User: The target is a GIY-YIG domain-containing protein from a marine sediment metagenome, and the binder is an antibody Fv.

Target sequence: MREKTFKNSPKGRSELPSRAGEYILLGKFGNEVYKGRTDNFRRKIKEHHYDKSKIFSYIKIKYGKEYNNDN

Starting antibody: VH: QVQLVQSGAEVKKPGASVKVSCKASGYTITRYNDHWVRQAPGQRLEWMGWIDLFDGDTKYSQKFQGRVTITRDTSASTAYMELSSLRSEDTAVYYCAGYVFDPDDDDEKLYWGQGTLVTVSS VL: DIQMTQSPSTLSASVGDRVTITCRASQSVYSLLAWYQQKPGKAPKLLIYDAKSLYSGVPSRFSGSGSGTEFTLTISSLQPDDFATYYCQQAYRSPHTFGQGTKVEIK

The two are predicted to dock like this:
């Protein structure tokens, strides 16, 4: 399992991999505000960003073989 | 105005448990999560764990795993930290710290409780 | 656990001095680093979050810099209210560890 953190900015969102795994939305202090699973980080984070139901500044992702449907 | 108000000081004997409350007052708000931090006399601040106030999920520092339980009562806007099997080295001031969204400022805020002194003595 | 080491442990300074405190993380915490001020008998007060961002209501003489493993808190012109203990805290990975503190004392 790999773990990586991205800023919720146009650049940061564009750098998200189109991969499956778990994600955590973080507030501006690094505090967790939401968590979930997805088959595609880039798509799901874009949905959250435009949904505006949650305010978040960072995205932490956990991904690897254990999260792929083919695994 | 949001305030985090903690329960009062406690004196405990070794082996006992203590449960500290942390209640949000003022506006009715949804806190995202509460963190618990303690400080023994003359020592650094020490992070103990946190609770997600929406779903009740918790994470604990491994140092306290098995002795700490953090819970919530959403109807009372209150979180609780319980520490069991107390030892003299657990003598400390215990703080809650709440991460919230403040709609008046349209901004995220961090509030600290006033602290709760727990003294463990034989 | 990520170890946070502050330097110096104690600093003697006069009103008007430029004060610099450093914090080193044992592994990268990206920008998820906060600075707190604490006075005896009081809860910590947040000064800087996200390494460089000034918290609401904090005087502009406080600033933060750094990323990854090396961070600094700077007070551009020390005021009487600034004699206190300062802590860094990483918020990247549980447990969200604090530095050992830096006490800023009157010279």
């Amino acid at each position: 399992m790999r773990e990586k953190t991205f800023k919720n900015s146009p650049k940061g969102r564009s750098e998200l991999p189109s991969r499956a795994g778990e994600y955590i939305l973080l507030g501006k202090f690094g505090n967790e505000v939401y968590k979930g699973r997805t088959d595609n980080f880039r798509r799901k984070i874009k949905e959250h960003h435009y949904d505006k139901s949650k305010i978040f500044s960072y995205i932490k992702i956990k991904y690897g073989k254990e999260y792929n449907n083919d695994n | 105005q949001v305030q985090l108000v903690q329960s009062g000081a406690e004196v405990k004997k070794p082996g006992a448990s203590v449960k500290v409350s942390c209640k949000a007052s003022g506006y009715t708000i949804t806190r995202y999560n509460d963190h618990w931090v303690r400080q023994a006399p003359g020592q650094r601040l020490e992070w103990m764990g946190w609770i997600d106030l929406f779903d009740g999920d918790t994470k604990y520092s491994q140092k306290f795993q098995g002795r700490v339980t953090i819970t919530r009562d959403t109807s009372a806007s209150t979180a609780y930290m319980e520490l069991s099997s107390l030892r003299s080295e657990d003598t400390a001031v215990y703080y809650c710290a709440g991460y919230v969204f403040d709609p008046d400022d349209d901004d995220e805020k961090l509030y600290w409780g006033q602290g709760t002194l727990v003294t463990v003595s034989s | 656990d990520i170890q946070m080491t502050q330097s110096p442990s104690t600093l003697s300074a006069s009103v008007g001095d430029r004060v610099t405190i450093t914090c080193r993380a044992s592994q990268s915490v990206y920008s998820l680093l906060a600075w707190y001020q604490q006075k005896p008998g009081k809860a910590p007060k947040l000064l800087i979050y996200d390494a460089k961002s000034l918290y609401s209501g904090v005087p502009s003489r406080f600033s933060g810099s750094g990323s990854g493993t090396e961070f600094t808190l700077t007070i551009s012109s020390l005021q009487p209210d600034d004699f206190a203990t300062y802590y860094c805290q990483q918020a990247y990975r549980s447990p969200h560890t604090f530095g050992q503190g830096t006490k800023v004392e009157i010279k």

What site does the antibody cover?

Expert: It covers the target's loop from Lys28 to Glu32 and nearby strand residues, including Tyr58 and Lys60. All structures here are modelled, and their binding effects are computed rather than measured. Numbering runs sequentially along each chain, not by an antibody scheme.

User: What does swapping light-chain Tyr55 to Phe do?

Expert: Predicted affinity is about unchanged, so the starting design remains the current lead. Either ring at this CDR-L2 position rests against target Phe29, suggesting that the hydroxyl adds little.

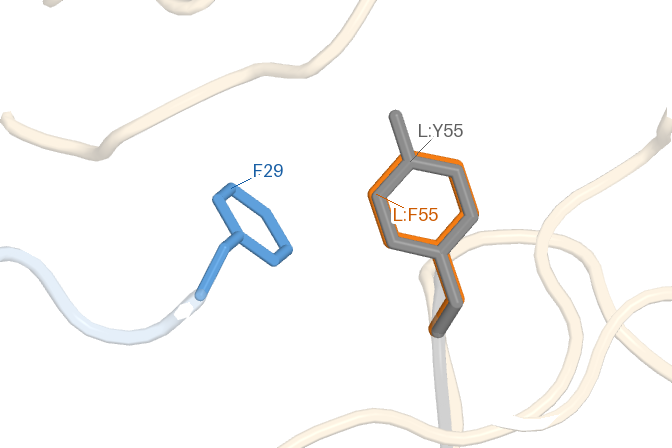
Light-chain Tyr55 to Phe beside target Phe29, with the old side chain gray, the new one orange and the target blue. The close-ups each come from a single predicted structure, whose polar contacts are dashed; the discussion ignores those that don't recur across predictions.

User: And light-chain Tyr49 to Phe?

Expert: There is no real predicted change, and the swap is not kept. This framework residue lies against target Lys28 and Phe29 with or without its hydroxyl.

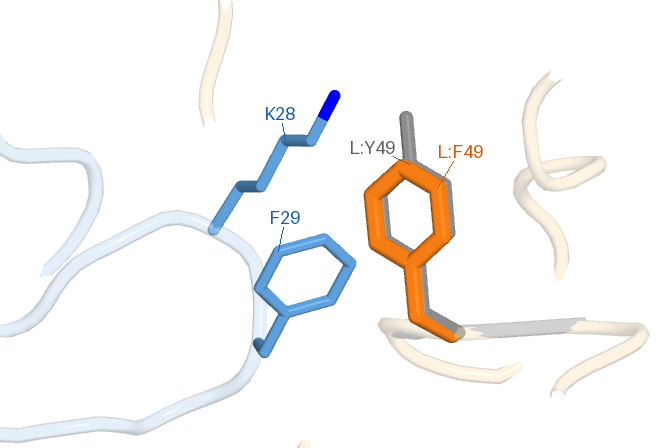
Light-chain Tyr49 to Phe beside target Lys28 and Phe29.

User: What about heavy-chain Trp50 to Tyr and Leu110 to Ser, with light-chain Tyr49 to Asp?

Expert: That variant is predicted to bind far worse. In the current lead, heavy-chain Trp50 meets target Glu32, while the other two residues help enclose target Phe29. The variant cannot be placed reliably, but small polar side chains plausibly make a poor pocket for that ring.

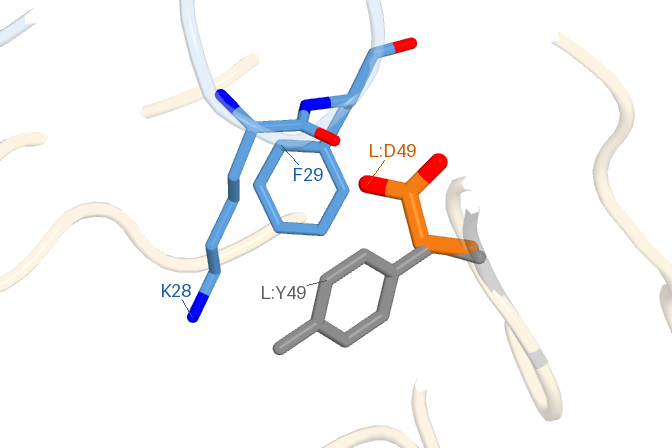
Light-chain Tyr49 to Asp, overlaid on the earlier pose near target Lys28 and Phe29.

User: How about heavy-chain Ile29 to Leu, Asn33 to Leu and Lys109 to Asp?

Expert: Predicted affinity decreases sharply. Of the three, only heavy-chain Asn33 in CDR-H1 has a substantial contact, a hydrogen bond to the backbone of target Glu32. A leucine side chain cannot make that bond, though with no dependable model of the variant the cause stays uncertain.

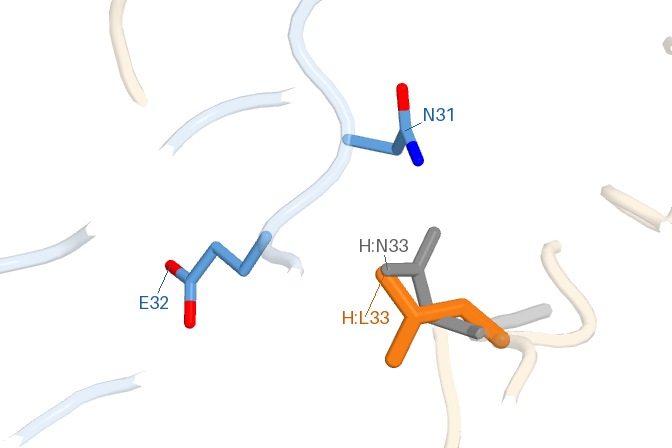
Heavy-chain Asn33 to Leu beside target Asn31 and Glu32.

User: What happens with light-chain Leu32 to Tyr?

Expert: It brings a large predicted loss. This CDR-L1 leucine sits against target Tyr58, and the variant has no clear binding arrangement. The space may be too tight for a bulky, rigid ring.

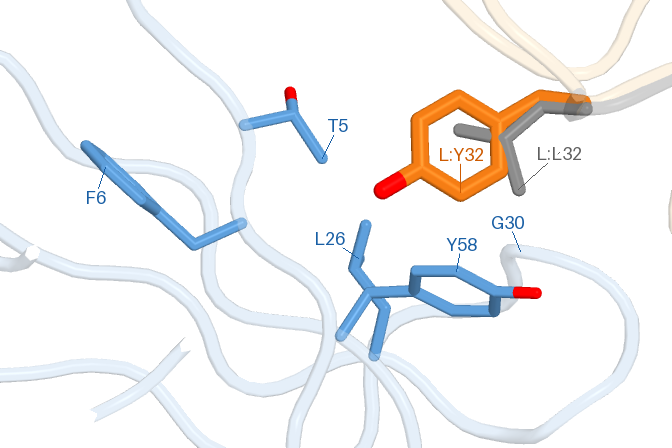
Light-chain Leu32 to Tyr, overlaid on the earlier pose near target Leu26 and Tyr58.

User: And heavy-chain Asp55 to Phe, Asp57 to Gly and Glu108 to Asp?

Expert: The variant is predicted to bind much worse. Both original CDR-H2 aspartates form salt bridges with target Lys35, and heavy-chain Glu108 in CDR-H3 hydrogen-bonds to the backbone of target Lys28. Removing those charges and shortening that reach could each hurt, but no reliable structure emerges.

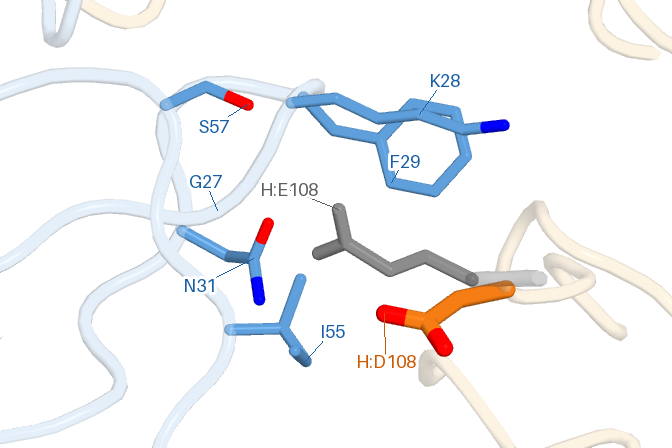
Heavy-chain Glu108 to Asp, overlaid on the earlier pose near target Gly27 and Lys28.

User: What about light-chain Ser31 to Tyr?

Expert: Predicted affinity increases greatly, and this becomes the current lead. The CDR-L1 serine only grazes target Tyr58, whereas tyrosine packs against it. Neighbouring light-chain Tyr30 also gains contact with target Phe6 and Lys7, hydrogen-bonding to the latter's backbone. The larger side chain seems to settle the loop onto the strands, outweighing lost packing between light-chain Tyr92 and target Lys60.

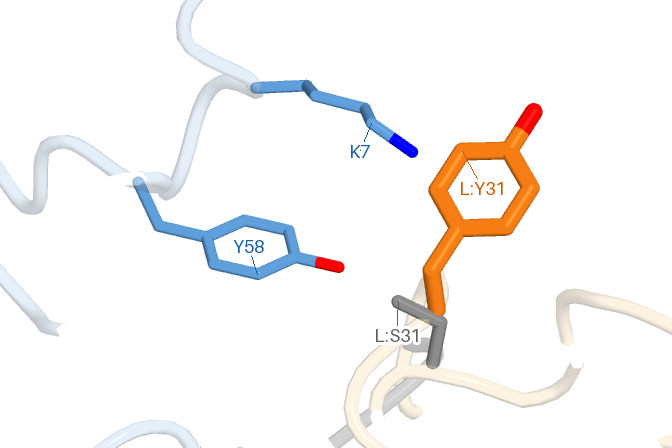
Light-chain Ser31 to Tyr beside target Lys7 and Tyr58.

User: How do light-chain Tyr31 to Phe, Asp50 to Tyr and Ala91 to Lys fare?

Expert: Together they give a large predicted loss. Light-chain Tyr31 and Asp50 both engage target Tyr58, and light-chain Ala91 just reaches target Phe29 and Gly30. The two enlarged side chains may crowd this region, although the variant's placement is unresolved.

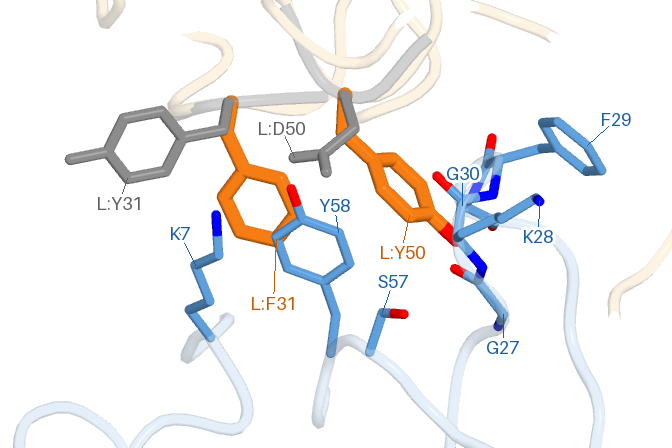
Light-chain Asp50 to Tyr and Tyr31 to Phe, overlaid on the earlier pose near target Lys7, Lys28 and Tyr58.

User: And heavy-chain Asp55 to Ser?

Expert: Predicted binding holds about level, so the current lead stays. The salt bridge to target Lys35 disappears, while heavy-chain Phe101 gains packing against target Ile55 and light-chain Tyr49 hydrogen-bonds to target Lys28. Either the bridge is worth little or these contacts offset it.

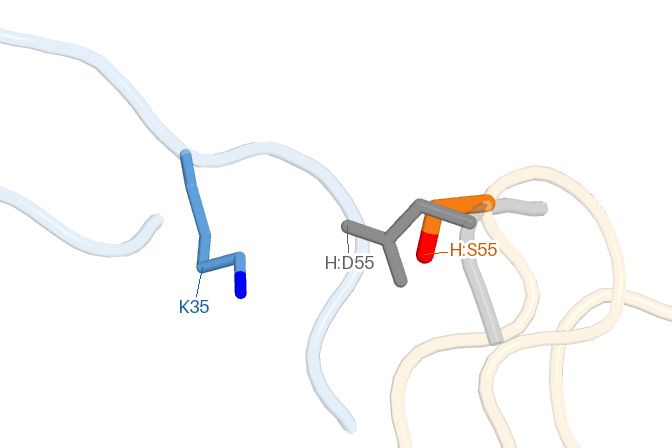
Heavy-chain Asp55 to Ser beside target Lys35.

User: What about heavy-chain Phe101 to Tyr and Leu110 to Gln, with light-chain Tyr31 to Ser?

Expert: This is predicted to bind worse. The new heavy-chain residues contact target Ile55 and Phe29, respectively. However, the serine largely lets go of target Tyr58, and light-chain Tyr30 loses target Phe6 and Lys7. Undoing the earlier gain probably matters, though a polar glutamine beside target Phe29 may also cost something.

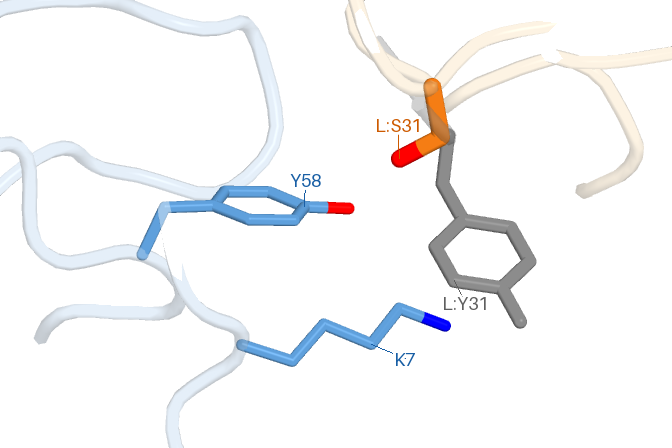
Light-chain Tyr31 to Ser beside target Lys7 and Tyr58.

User: What does light-chain Asp50 to Trp do?

Expert: Predicted affinity decreases steeply. The CDR-L2 aspartate touches and hydrogen-bonds to target Tyr58, while tryptophan yields no trustworthy pose. Along with the earlier variant carrying tyrosine here, this suggests little room for a ring.

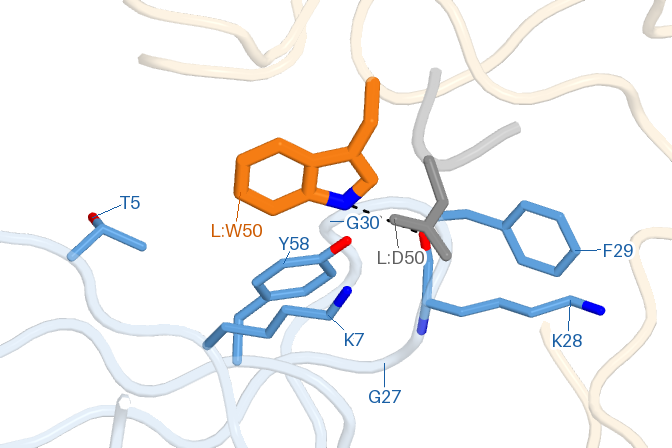
Light-chain Asp50 to Trp near target Lys28, Phe29 and Tyr58.

User: And heavy-chain Asp55 to Ser, with light-chain Tyr92 to Asp and Arg93 to Trp?

Expert: That is a predicted gain, and all three swaps enter the current lead. In CDR-L3, light-chain Asp92 replaces packing against target Thr5 with a hydrogen bond and forms a salt bridge with target Lys60, a sensible match for a carboxylate. Light-chain Trp93 lies against target Glu3, where arginine had a salt bridge. The heavy-chain swap again releases target Lys35 and is about neutral alone, so the light-chain pair probably drives the gain.

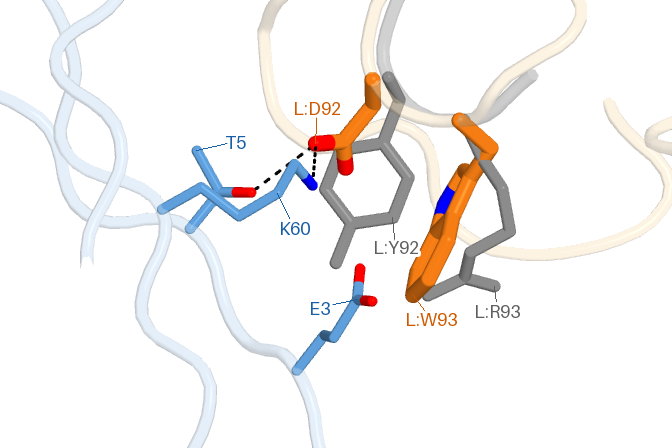
Light-chain Tyr92 to Asp and Arg93 to Trp beside target Glu3, Thr5 and Lys60.

User: How about heavy-chain Asp107 to Gln, with light-chain Tyr55 to Leu and Trp93 to Lys?

Expert: The result is a predicted loss. Heavy-chain Gln107 keeps only a hydrogen bond to target Lys28 in place of a salt bridge. Light-chain Leu55 still meets target Phe29, though without an aromatic ring, and light-chain Lys93 scarcely reaches target Glu3. Any of these could contribute.

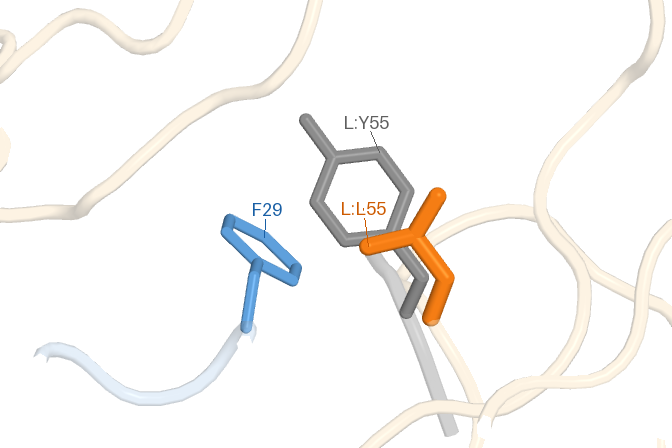
Light-chain Tyr55 to Leu beside target Phe29.

User: What about heavy-chain Asn33 to Leu and Tyr99 to Phe, with light-chain Leu32 to Phe?

Expert: It is predicted to bind far worse. In the current lead, heavy-chain Asn33 hydrogen-bonds to target Asn31 and Glu32, heavy-chain Tyr99 meets target Phe29 and Asn31, and light-chain Leu32 meets target Tyr58. The new contacts are uncertain, but losing the asparagine and replacing the leucine with a ring both echo earlier losses.

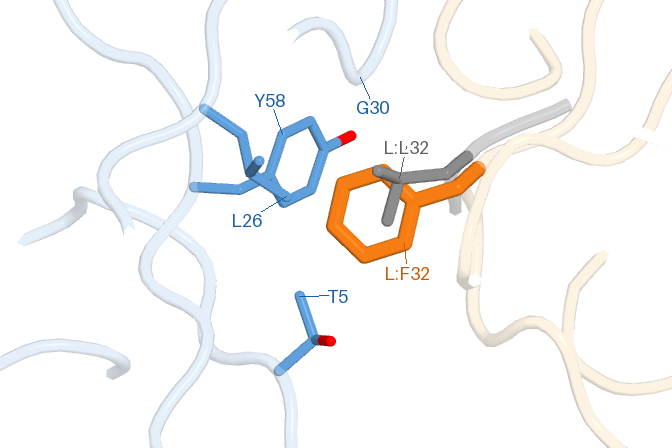
Light-chain Leu32 to Phe, overlaid on the earlier pose near target Leu26 and Tyr58.

User: And heavy-chain Asp106 to Glu?

Expert: Predicted affinity stays much the same, and the swap is dropped. This CDR-H3 aspartate only brushes target Ile55, and glutamate finds no lasting contact, so the position looks peripheral.

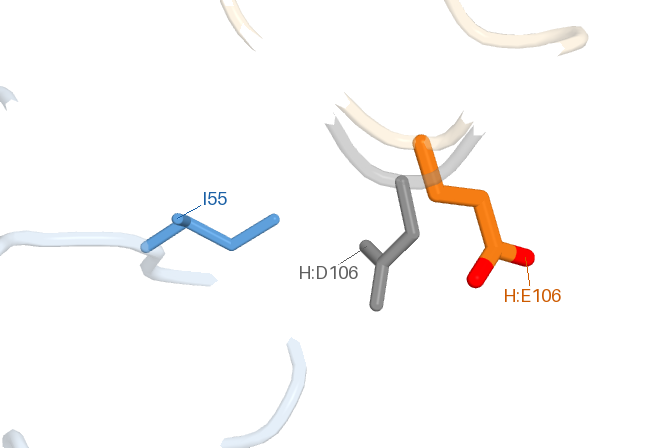
Heavy-chain Asp106 to Glu near target Ile55.

User: What comes of heavy-chain Tyr32 to Val and His35 to Tyr, with light-chain Tyr49 to Arg?

Expert: A large predicted loss follows. Light-chain Arg49 still lies against target Lys28 and Phe29, but loses a hydrogen bond to that lysine and brings a positive charge close to it, so repulsion is plausible. Heavy-chain Val32 also gives up target Val33, while heavy-chain position 35 has no steady contact either way.

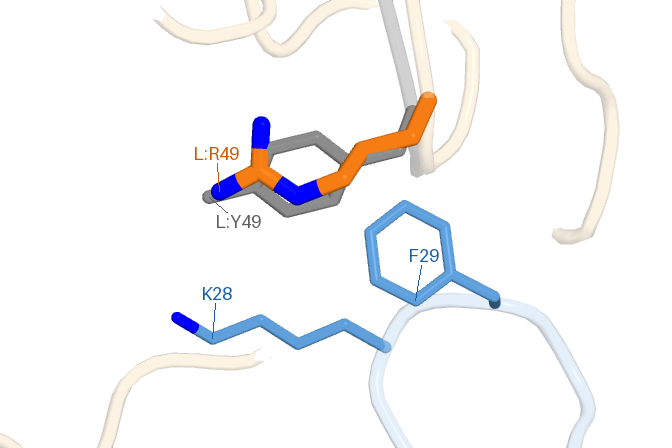
Light-chain Tyr49 to Arg beside target Lys28 and Phe29.

User: And heavy-chain Tyr32 to Phe, with light-chain Asp50 to Gly and His96 to Thr?

Expert: Predicted affinity increases, making this the current lead. The contacts do not readily explain it. Heavy-chain Phe32 leaves target Val33, light-chain Gly50 loses the hydrogen bond to target Tyr58, and light-chain Thr96 loses a faint touch on target Gly30. Heavy-chain Lys59 also loses its salt bridge to target Glu32. Light-chain Tyr31 shifts from target Tyr58 to Lys7, perhaps because glycine frees space, but no single swap can take the credit.

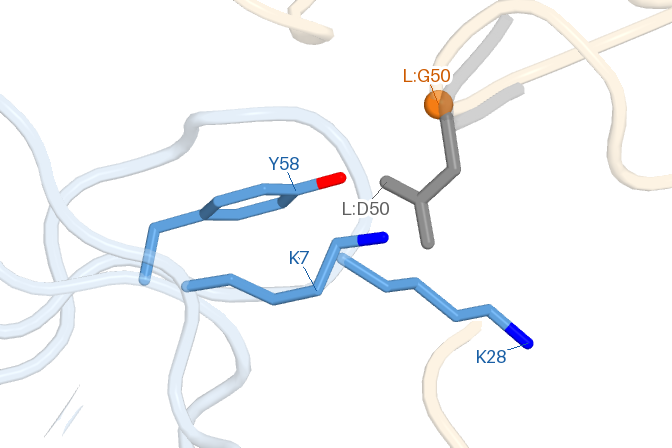
Light-chain Asp50 to Gly near target Lys7, Lys28 and Tyr58.

User: What about light-chain Tyr30 to Asn, Leu32 to Glu and Tyr49 to Phe?

Expert: That variant is predicted to bind much worse. Light-chain Tyr30 spans target Thr5, Phe6, Lys7 and Tyr58, and light-chain Leu32 gives that tyrosine a nonpolar neighbour. No reliable pose emerges, but since the third swap is about neutral in the starting design, the lost ring and added charge are likelier causes.

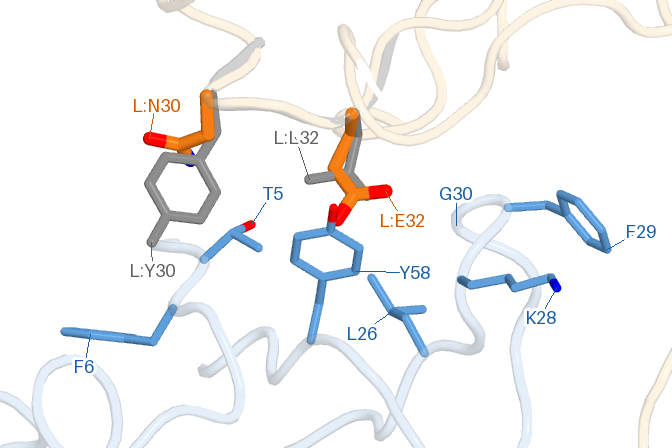
Light-chain Leu32 to Glu and Tyr30 to Asn, overlaid on the earlier pose near target Thr5, Phe6 and Tyr58.

User: Which design comes out best overall?

Expert: The current lead, which is predicted to bind far better than the start and has a confidently modelled interface. It carries heavy-chain Tyr32 to Phe and Asp55 to Ser, plus light-chain Ser31 to Tyr, Asp50 to Gly, Tyr92 to Asp, Arg93 to Trp and His96 to Thr.

Final antibody: VH: QVQLVQSGAEVKKPGASVKVSCKASGYTITRFNDHWVRQAPGQRLEWMGWIDLFSGDTKYSQKFQGRVTITRDTSASTAYMELSSLRSEDTAVYYCAGYVFDPDDDDEKLYWGQGTLVTVSS VL: DIQMTQSPSTLSASVGDRVTITCRASQSVYYLLAWYQQKPGKAPKLLIYGAKSLYSGVPSRFSGSGSGTEFTLTISSLQPDDFATYYCQQADWSPTTFGQGTKVEIK

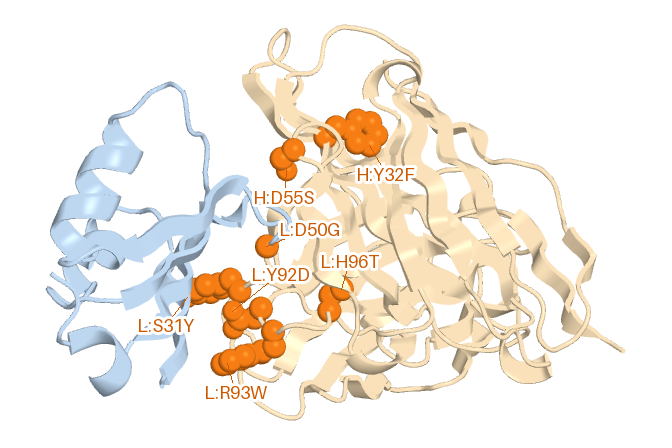
The whole final complex, with the target pale blue, the binder pale orange and side chains that differ from the start as orange spheres.

User: So what does this target want from a binder?

Expert: The predictions favor a hydrophobic enclosure for target Phe29, built from heavy-chain Tyr99 and Leu110 and light-chain Leu46, Tyr49 and Tyr55. Either of those light-chain tyrosines tolerates phenylalanine. Around that pocket, they favor polar partners: heavy-chain Asp107 for the charge of target Lys28, heavy-chain Glu108 for its backbone, and heavy-chain Asn33 for the backbone of target Glu32.

On the strands, they favor light-chain Tyr30 and Tyr31 around target Lys7 and Tyr58, with compact light-chain Leu32 alongside. Acidic light-chain Asp92 facing target Thr5 and Lys60 is favored together with aromatic light-chain Trp93 against target Glu3.

They argue against rings at light-chain positions 32 and 50, and, less certainly because those swaps come in groups, against charge at light-chain position 49 or leucine at heavy-chain position 33.